Variants of a minibinder against a Synechococcales nucleotidyltransferase

The target is a nucleotidyltransferase from Synechococcales.

Target sequence: MPGSSLIPAAGVAPVAHRSDVLDRLTTDASTLRGMGLARCAVFGSFARDQAIHPESDVDLLVSFQPGRKDFDAYLELVDHLETILARRVDLVTTEGLSRHLAASVLAEALDVALGA

Starting binder: SIYRFPEEFVLILLEGKENGEFTEKQKKYVREQFKKYLGIPYTDEEFEEMLQSTISKDRIRRFLR

Co-folded model of the target and the binder:
Amino acid sequence: MPGSSLIPAAGVAPVAHRSDVLDRLTTDASTLRGMGLARCAVFGSFARDQAIHPESDVDLLVSFQPGRKDFDAYLELVDHLETILARRVDLVTTEGLSRHLAASVLAEALDVALGA
Amino acid sequence: SIYRFPEEFVLILLEGKENGEFTEKQKKYVREQFKKYLGIPYTDEEFEEMLQSTISKDRIRRFLR
């Protein structure tokens, strides 16, 4: 069987729409949880599904499972997400979200179902 | 992007990992940035463990781009 549960290899098309991001993240949910992710939400242009350009980053708001957050885990998660989405990822933790941005980010954030 | 680490923070991390050591002033600054930008309030032991991690300098350099 083709490895549909595998992370897309290099040369996979960049996500182009909101549904692409949600679908790829949902498909990868068990891997993401295994890397320590507890919650993941899309915000920014991909959440609005508007003004997406070839250079657009994917903006993700995340939280880690208790005891799983450290800088190495953060960097590994960014690398992994950029691989499966084929775009740069701006990975923001809930604790690192500035109070000036929190209201707008939380208002548009779309949670990804990571399962249980 | 909406969130970037300060360039000084990234440069200090790269320099310390290349040299194999950080001054106490550099450690204090770096720890404060982890708390501010990532919400990670390392204990002394956790911080020292993170500084000795095998994370590659190439991953850290991505934040200077």
């Amino acid at each position: 069987m083709p490895g549909s549960s595998l992370i897309p290899a290099a040369g996979v098309a960049p996500v182009a729409h909101r549904s692409d991001v949600l679908d790829r993240l949902t498909t990868d949910a068990s891997t993401l949880r295994g890397m320590g992710l507890a919650r993941c939400a899309v915000f920014g242009s991909f959440a609005r599904d508007q003004a997406i350009h070839p250079e657009s980053d994917v903006d993700l708001l995340v939280s880690f499972q208790p005891g799983r957050k450290d800088f190495d885990a953060y960097l590994e998660l960014v690398d992994h997400l950029e691989t499966i989405l084929a775009r740069r990822v701006d990975l923001v933790t809930t604790e690192g979200l500035s109070r000036h941005l929190a209201a707008s980010v939380l208002a548009e954030a779309l949670d990804v179902a990571l399962g249980a | 992007s909406i969130y970037r680490f300060p360039e000084e923070f990234v440069l200090i991390l790269l320099e310390g990992k290349e040299n194999g050591e950080f001054t106490e002033k550099q450690k204090k600054y770096v720890r404060e940035q982890f708390k501010k930008y990532l919400g990670i309030p390392y204990t002394d032991e956790e911080f020292e463990e993170m500084l000795q991690s095998t994370i590659s300098k190439d991953r850290i350099r991505r934040f200077l781009r």

All structures and binding changes here are computed predictions, not laboratory measurements.

1. The first mutant has alanine in place of Ile60, a residue in the binder's fourth helix that only grazes target Phe71 and Leu75. Predicted binding worsens. The mutant has no reliable placement on the target, so any reason is tentative, but isoleucine may help seat this helix. The starting binder remains the parent sequence, the best design so far and the one on which each swap is made.

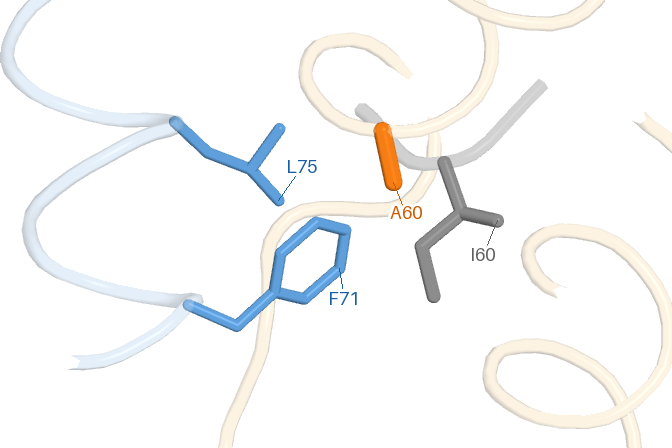
Alanine (orange) in place of binder Ile60 (gray), with target Phe71 and Leu75 in blue. Each close-up shows one of several predicted models, with close polar atoms joined by dashes; some don't hold up in repeat predictions, and the text doesn't count them.

2. Alanine goes in place of Ile55, a binder loop residue resting against target Asp72. This mutant is predicted to bind less tightly than the parent sequence and is set aside. Its position on the target is uncertain. A methyl group may simply be too short to cover this part of the surface.

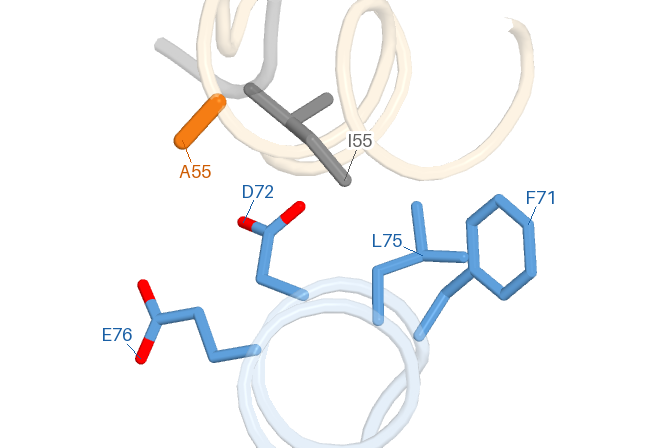
Alanine in place of binder Ile55, overlaid on the parent sequence's pose, with target Phe71, Asp72, Leu75 and Glu76.

3. This mutant carries proline in place of Ile2, which lies in the binder's opening loop and lightly touches target Asp90 and Leu101. Computationally, it compares favorably with the parent sequence, and the swap is carried forward. Proline itself only brushes target Leu101, but binder Arg4 gains salt bridges to target Asp57 and Asp90, and binder Ile60 settles against target Phe71. Proline restricts the backbone, so it may hold the loop in a shape that presents Arg4 to those acids.

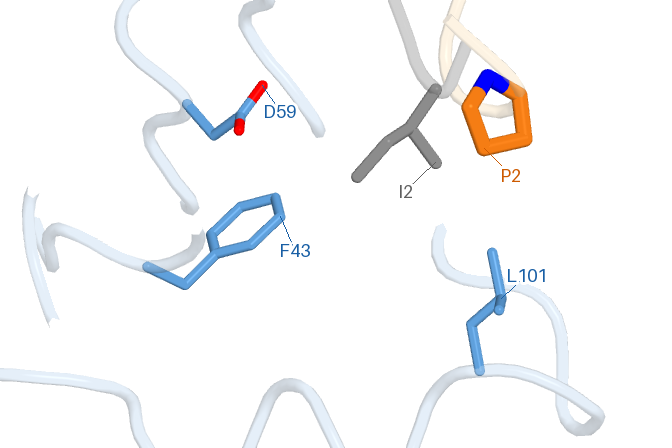
Proline in place of binder Ile2, with target Phe43, Asp59 and Leu101.

4. The swap is valine in place of Arg62, in the binder's fourth helix. The arginine lies against target Val78 and Asp79, forms salt bridges with Asp79 and Glu82, and makes a backbone hydrogen bond to Arg88. The result is a looser predicted binder than the parent sequence, so arginine stays. Only the backbone bond survives. The lost side-chain contacts may matter, as may valine's branching next to the backbone, which suits helices poorly.

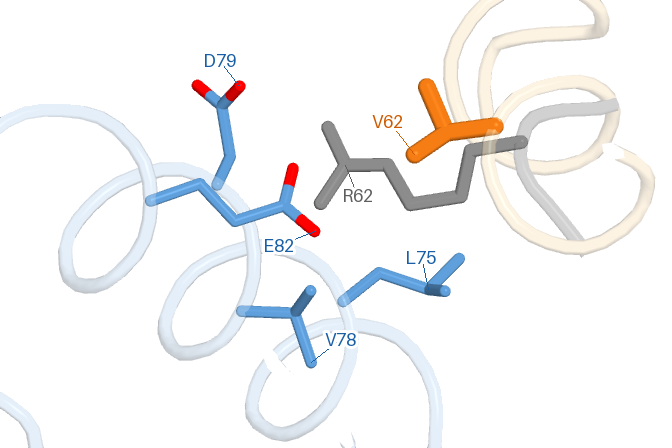
Valine in place of binder Arg62, with target Leu75, Val78, Asp79 and Glu82.

5. Methionine stands in place of Tyr42, a binder loop residue that hydrogen-bonds to the backbone of target Phe71. With this swap, the binder is expected to grip the target worse, and tyrosine stays. Methionine finds no lasting contact, while binder Arg4 loses its salt bridge to target Asp57 and binder Ile60 its packing against target Phe71. The likely cause is that methionine has no hydroxyl to anchor the loop.

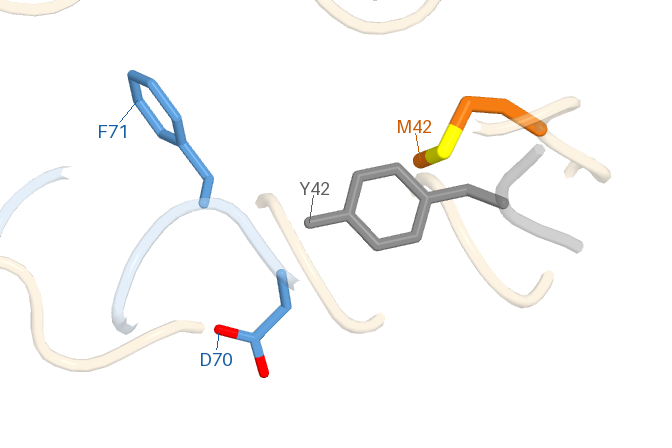
Methionine in place of binder Tyr42, with target Asp70 and Phe71.

6. Next is glutamate in place of Ile55, the binder loop residue lying on target Asp72. Modelled binding worsens, and the swap is dropped. No dependable bound arrangement emerges, but a negative charge would plausibly be repelled by target Asp72 and nearby Glu76.

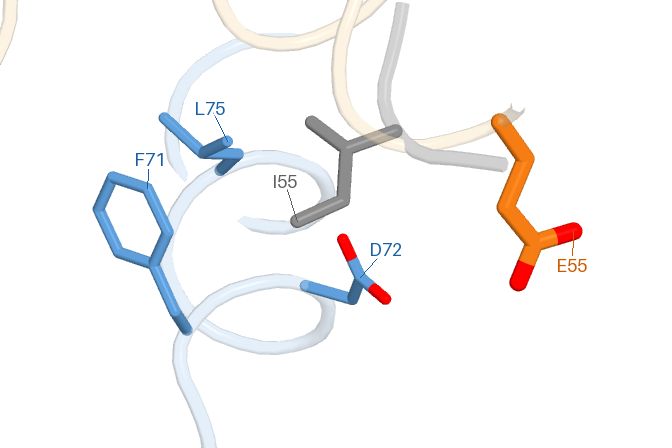
Glutamate in place of binder Ile55, with target Phe71, Asp72 and Leu75.

7. Leucine goes in place of Tyr42, the binder's hydrogen-bond partner for the backbone of target Phe71. This mutant is predicted to bind far less tightly than the parent sequence and is not kept. It cannot be placed on the target with confidence. Like methionine, leucine lacks the hydroxyl and the ring, and its branched, less adaptable shape may account for the larger loss.

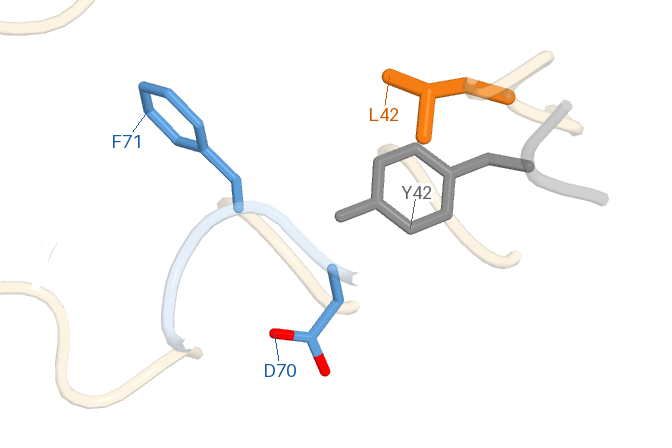
Leucine in place of binder Tyr42, with target Asp70 and Phe71.

8. This mutant has isoleucine in place of Leu13, which meets target Phe71 from the binder's first helix. Its computed binding compares unfavorably with that of the parent sequence, so leucine stays. Isoleucine still meets Phe71, and binder Phe63 gains contact with target Val78, so the contacts do not explain the decline. Branching closer to the backbone may fit this spot less well.

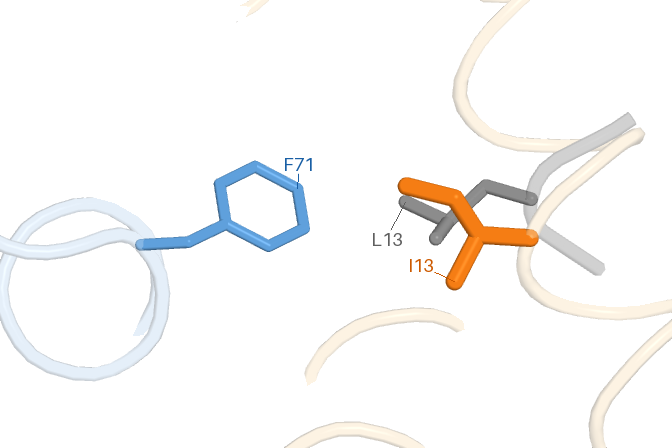
Isoleucine in place of binder Leu13, with target Phe71.

9. The swap is leucine in place of Ile55, where the binder loop leans on target Asp72. The resulting binder is predicted to be about as tight as the parent sequence, which is retained. Leucine reaches target Phe71 and Leu75 as well as Asp72. A side chain of the same size seems to serve equally well, and the wider contact brings no evident benefit.

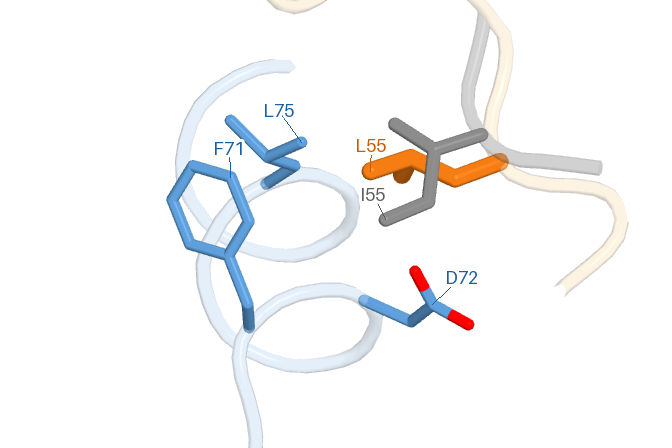
Leucine in place of binder Ile55, with target Phe71, Asp72 and Leu75.

10. Isoleucine stands in place of Phe34, which presses on target Phe71 from the binder's second helix. With this swap, the binder is predicted to grip the target better, and the mutant becomes the parent sequence. Isoleucine keeps the contact, and binder Phe9 now reaches target Phe71 too, while binder Ile60 eases off it. The smaller side chain may let the target's ring nest differently among the binder's hydrophobic residues.

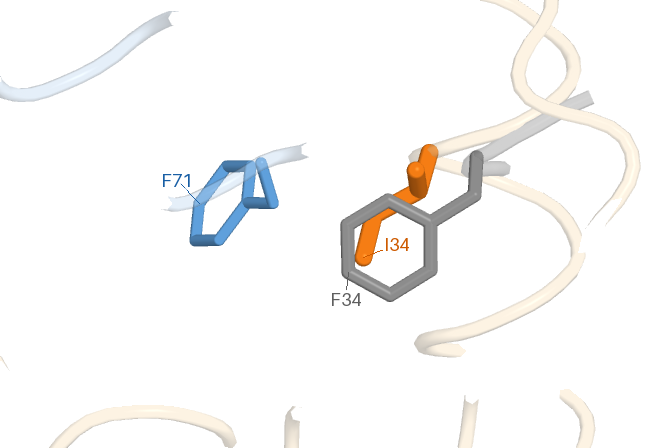
Isoleucine in place of binder Phe34, with target Phe71.

11. Here histidine is in place of Arg62, the binder residue that rests on target Asp79 and pairs with the charges of Asp79 and Glu82. Predicted binding holds, and the parent sequence is unchanged. Histidine makes only glancing contact with target Glu82. The salt bridges therefore look dispensable, which suggests that valine's earlier cost has more to do with its shape or helix preference.

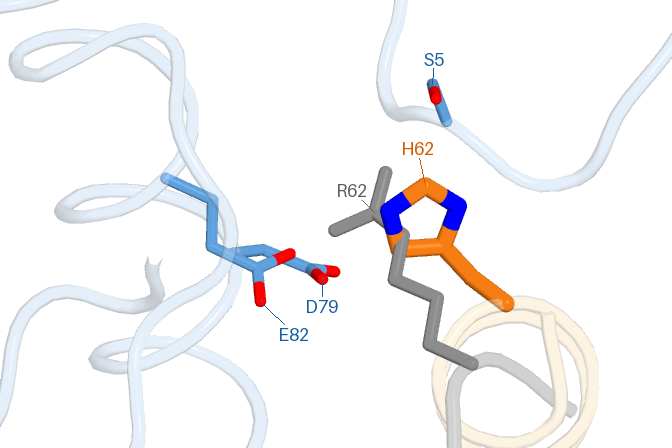
Histidine in place of binder Arg62, with target Ser5, Asp79 and Glu82.

12. Asparagine goes in place of Ser1, the binder's first residue, which hydrogen-bonds to target Asp90. This mutant is expected to bind about as tightly as the parent sequence, and serine stays. Asparagine makes the same bond, so either small polar residue appears adequate. Elsewhere, binder Ile60 gains contact with target Leu75, and binder Tyr37 loses a backbone hydrogen bond to target Thr93.

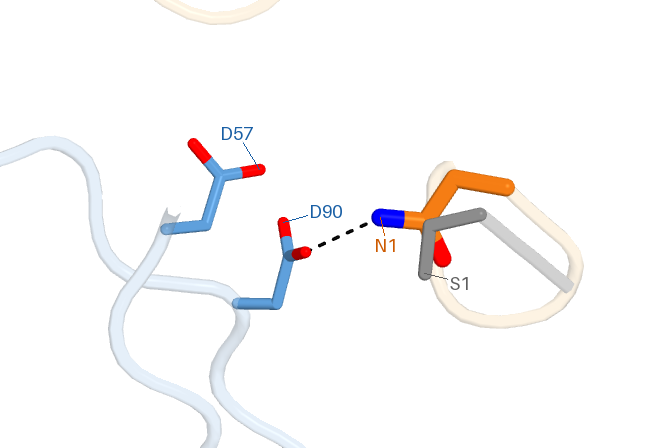
Asparagine in place of binder Ser1, with target Asp57 and Asp90.

13. This mutant carries asparagine in place of Arg59, in the binder's fourth helix. The arginine stretches across target Leu75, Glu76 and Asp79, forming salt bridges with the acids. Computationally, the mutant compares unfavorably with the parent sequence and is set aside. Asparagine reaches only Asp79. Binder Arg4 also loses its bridge to target Asp57, although binder Ile60 gains contact with target Leu75. The short, neutral side chain probably covers too little of the target helix.

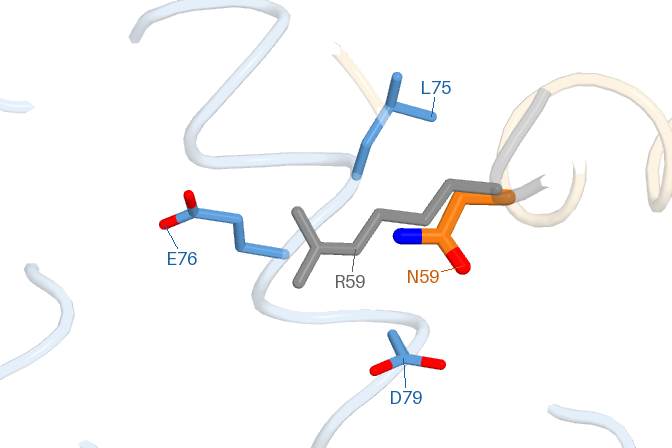
Asparagine in place of binder Arg59, with target Leu75, Glu76 and Asp79.

14. The swap is histidine in place of Arg59, the same binder residue spanning target Leu75, Glu76 and Asp79. The result is modelled as about as tight a binder as the parent sequence, which keeps arginine. Histidine lies against the same residues without salt bridges. Binder Ser56 gains a hydrogen bond to target Asp72, binder Ile60 meets target Leu75, and binder Arg65 no longer sits near the like charge of target Arg88. Set beside asparagine, this suggests that coverage matters more than charge here, though the other changes may compensate.

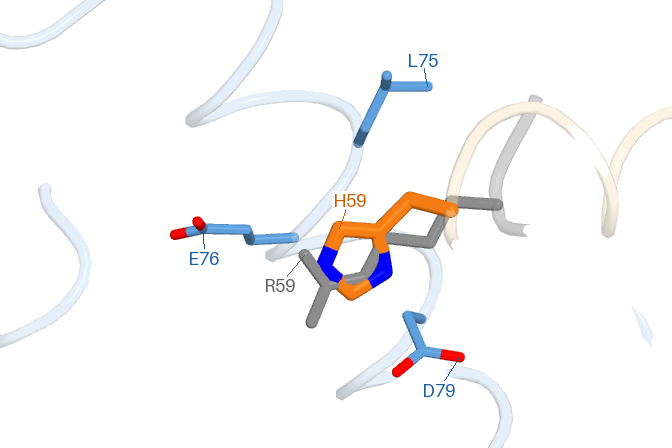
Histidine in place of binder Arg59, with target Leu75, Glu76 and Asp79.

15. Leucine stands in place of Phe63, which contacts target Tyr74 and Leu75 from the binder's fourth helix. With this swap, the binder's predicted grip is better, and leucine joins the parent sequence. It keeps target Leu75 and gives up Tyr74, while binder Ile60 also closes onto Leu75. Removing the bulky ring may let the binder and target helices fit together more snugly.

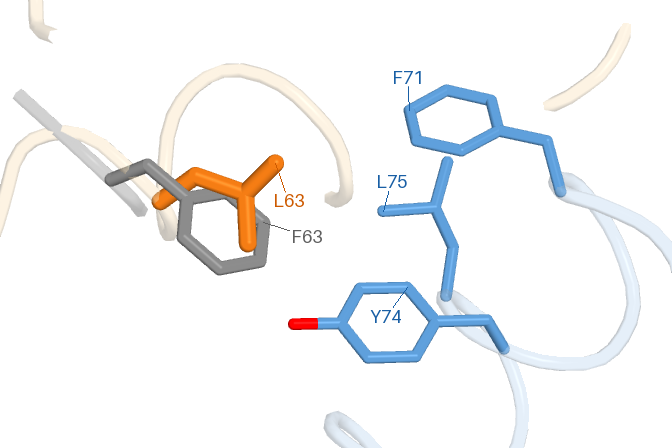
Leucine in place of binder Phe63, with target Phe71, Tyr74 and Leu75.

16. Next is methionine in place of Leu38, in the binder's second helix. The leucine sits against target Phe71 and Tyr74 and makes a backbone hydrogen bond to target Lys69. Computed binding holds, and leucine stays. Methionine reproduces these contacts, presumably because a flexible hydrophobic chain of similar volume can fill the same space.

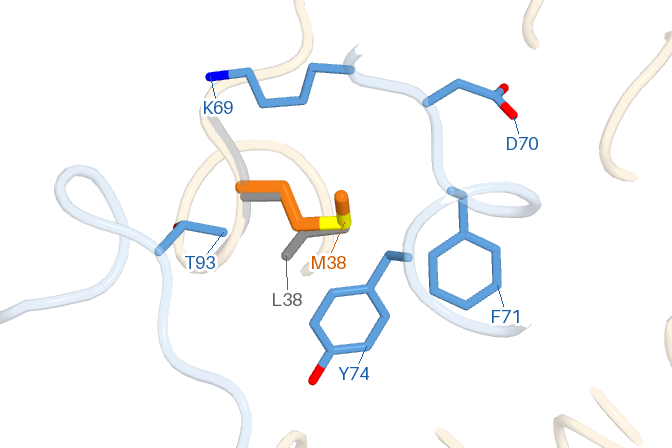
Methionine in place of binder Leu38, with target Lys69, Asp70, Phe71, Tyr74 and Thr93.

17. Phenylalanine goes in place of Leu38, the same binder residue touching target Lys69, Phe71 and Tyr74. This mutant is predicted to bind far less tightly than the parent sequence and is dropped. The ring still meets Phe71 and Tyr74, but the backbone bond moves to target Thr93, and binder Gly39 takes over the bond to Lys69. Binder Phe5 loses target Phe71, and binder Ile60 loses target Leu75. The rigid ring probably crowds the central packing, at a cost not repaid by new contacts from binder Tyr3 to target Val105 and binder Arg65 to target Glu82.

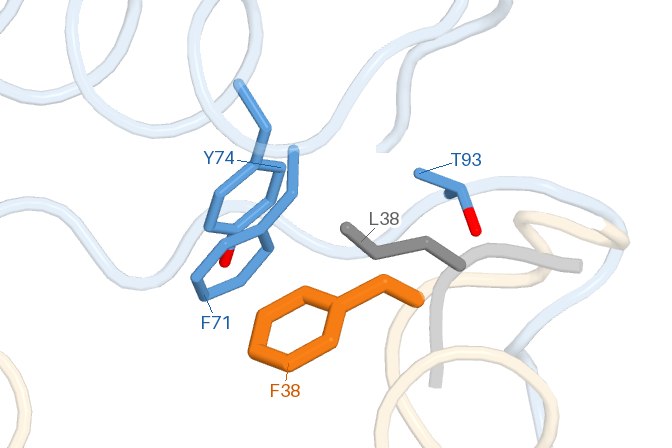
Phenylalanine in place of binder Leu38, with target Phe71, Tyr74 and Thr93.

18. This mutant has arginine in place of Ile55, the binder loop residue that now rests on target Asp72 and Leu75. Its computed binding compares favorably with that of the parent sequence, and the swap is kept. Arginine only skims target Asp72 and Glu76, while binder Arg65 gains a salt bridge to target Glu82. The direct contacts explain little, but general attraction to this acidic surface would fit both this result and the opposite one with glutamate.

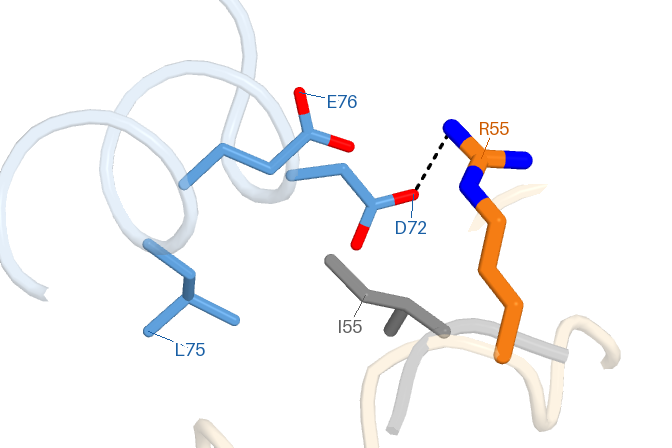
Arginine in place of binder Ile55, with target Asp72, Leu75 and Glu76.

The best design of the series has proline in place of Ile2, isoleucine in place of Phe34, arginine in place of Ile55 and leucine in place of Phe63. It is predicted to bind far better than the starting binder, and its interface is modelled with confidence.

Final binder: SPYRFPEEFVLILLEGKENGEFTEKQKKYVREQIKKYLGIPYTDEEFEEMLQSTRSKDRIRRLLR

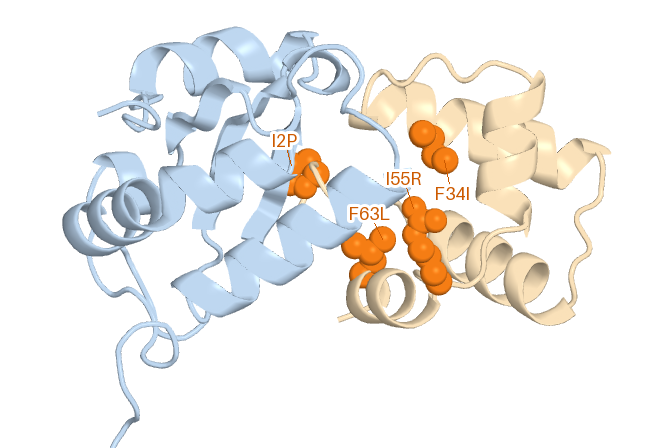
The final complex, with the target pale blue, the binder pale orange and the side chains that differ from the start as orange spheres.

The predictions favor a close hydrophobic fit around target Phe71, Tyr74 and Leu75, supplied by binder Phe5, Phe9, Leu13, Ile34, Leu38, Met50, Ile60 and Leu63. Medium-sized aliphatic side chains are preferred to phenylalanine at binder positions 34, 38 and 63, and methionine also serves at 38. Shape and reach still count, since leucine is favored over isoleucine at 13, and isoleucine over alanine at 60. Beside this cluster, binder position 42 does best with tyrosine, which can bond to the backbone of target Phe71.

Along the target's acidic helix face, from Asp72 to Glu82, the predictions favor arginine at binder position 55 and accept either arginine or histidine at 59 and 62, each tested separately. In the binder's opening loop they favor proline at 2, with a small polar residue at 1. In that setting, binder Tyr3 lies on target Phe43, Val92 and Leu101, and binder Arg4 pairs with target Asp57 and Asp90.

The binder swaps with the largest predicted costs, and so the first to avoid, are phenylalanine at 38 and leucine at 42. The predictions also weigh against methionine at 42, alanine or glutamate at 55, asparagine at 59 and valine at 62.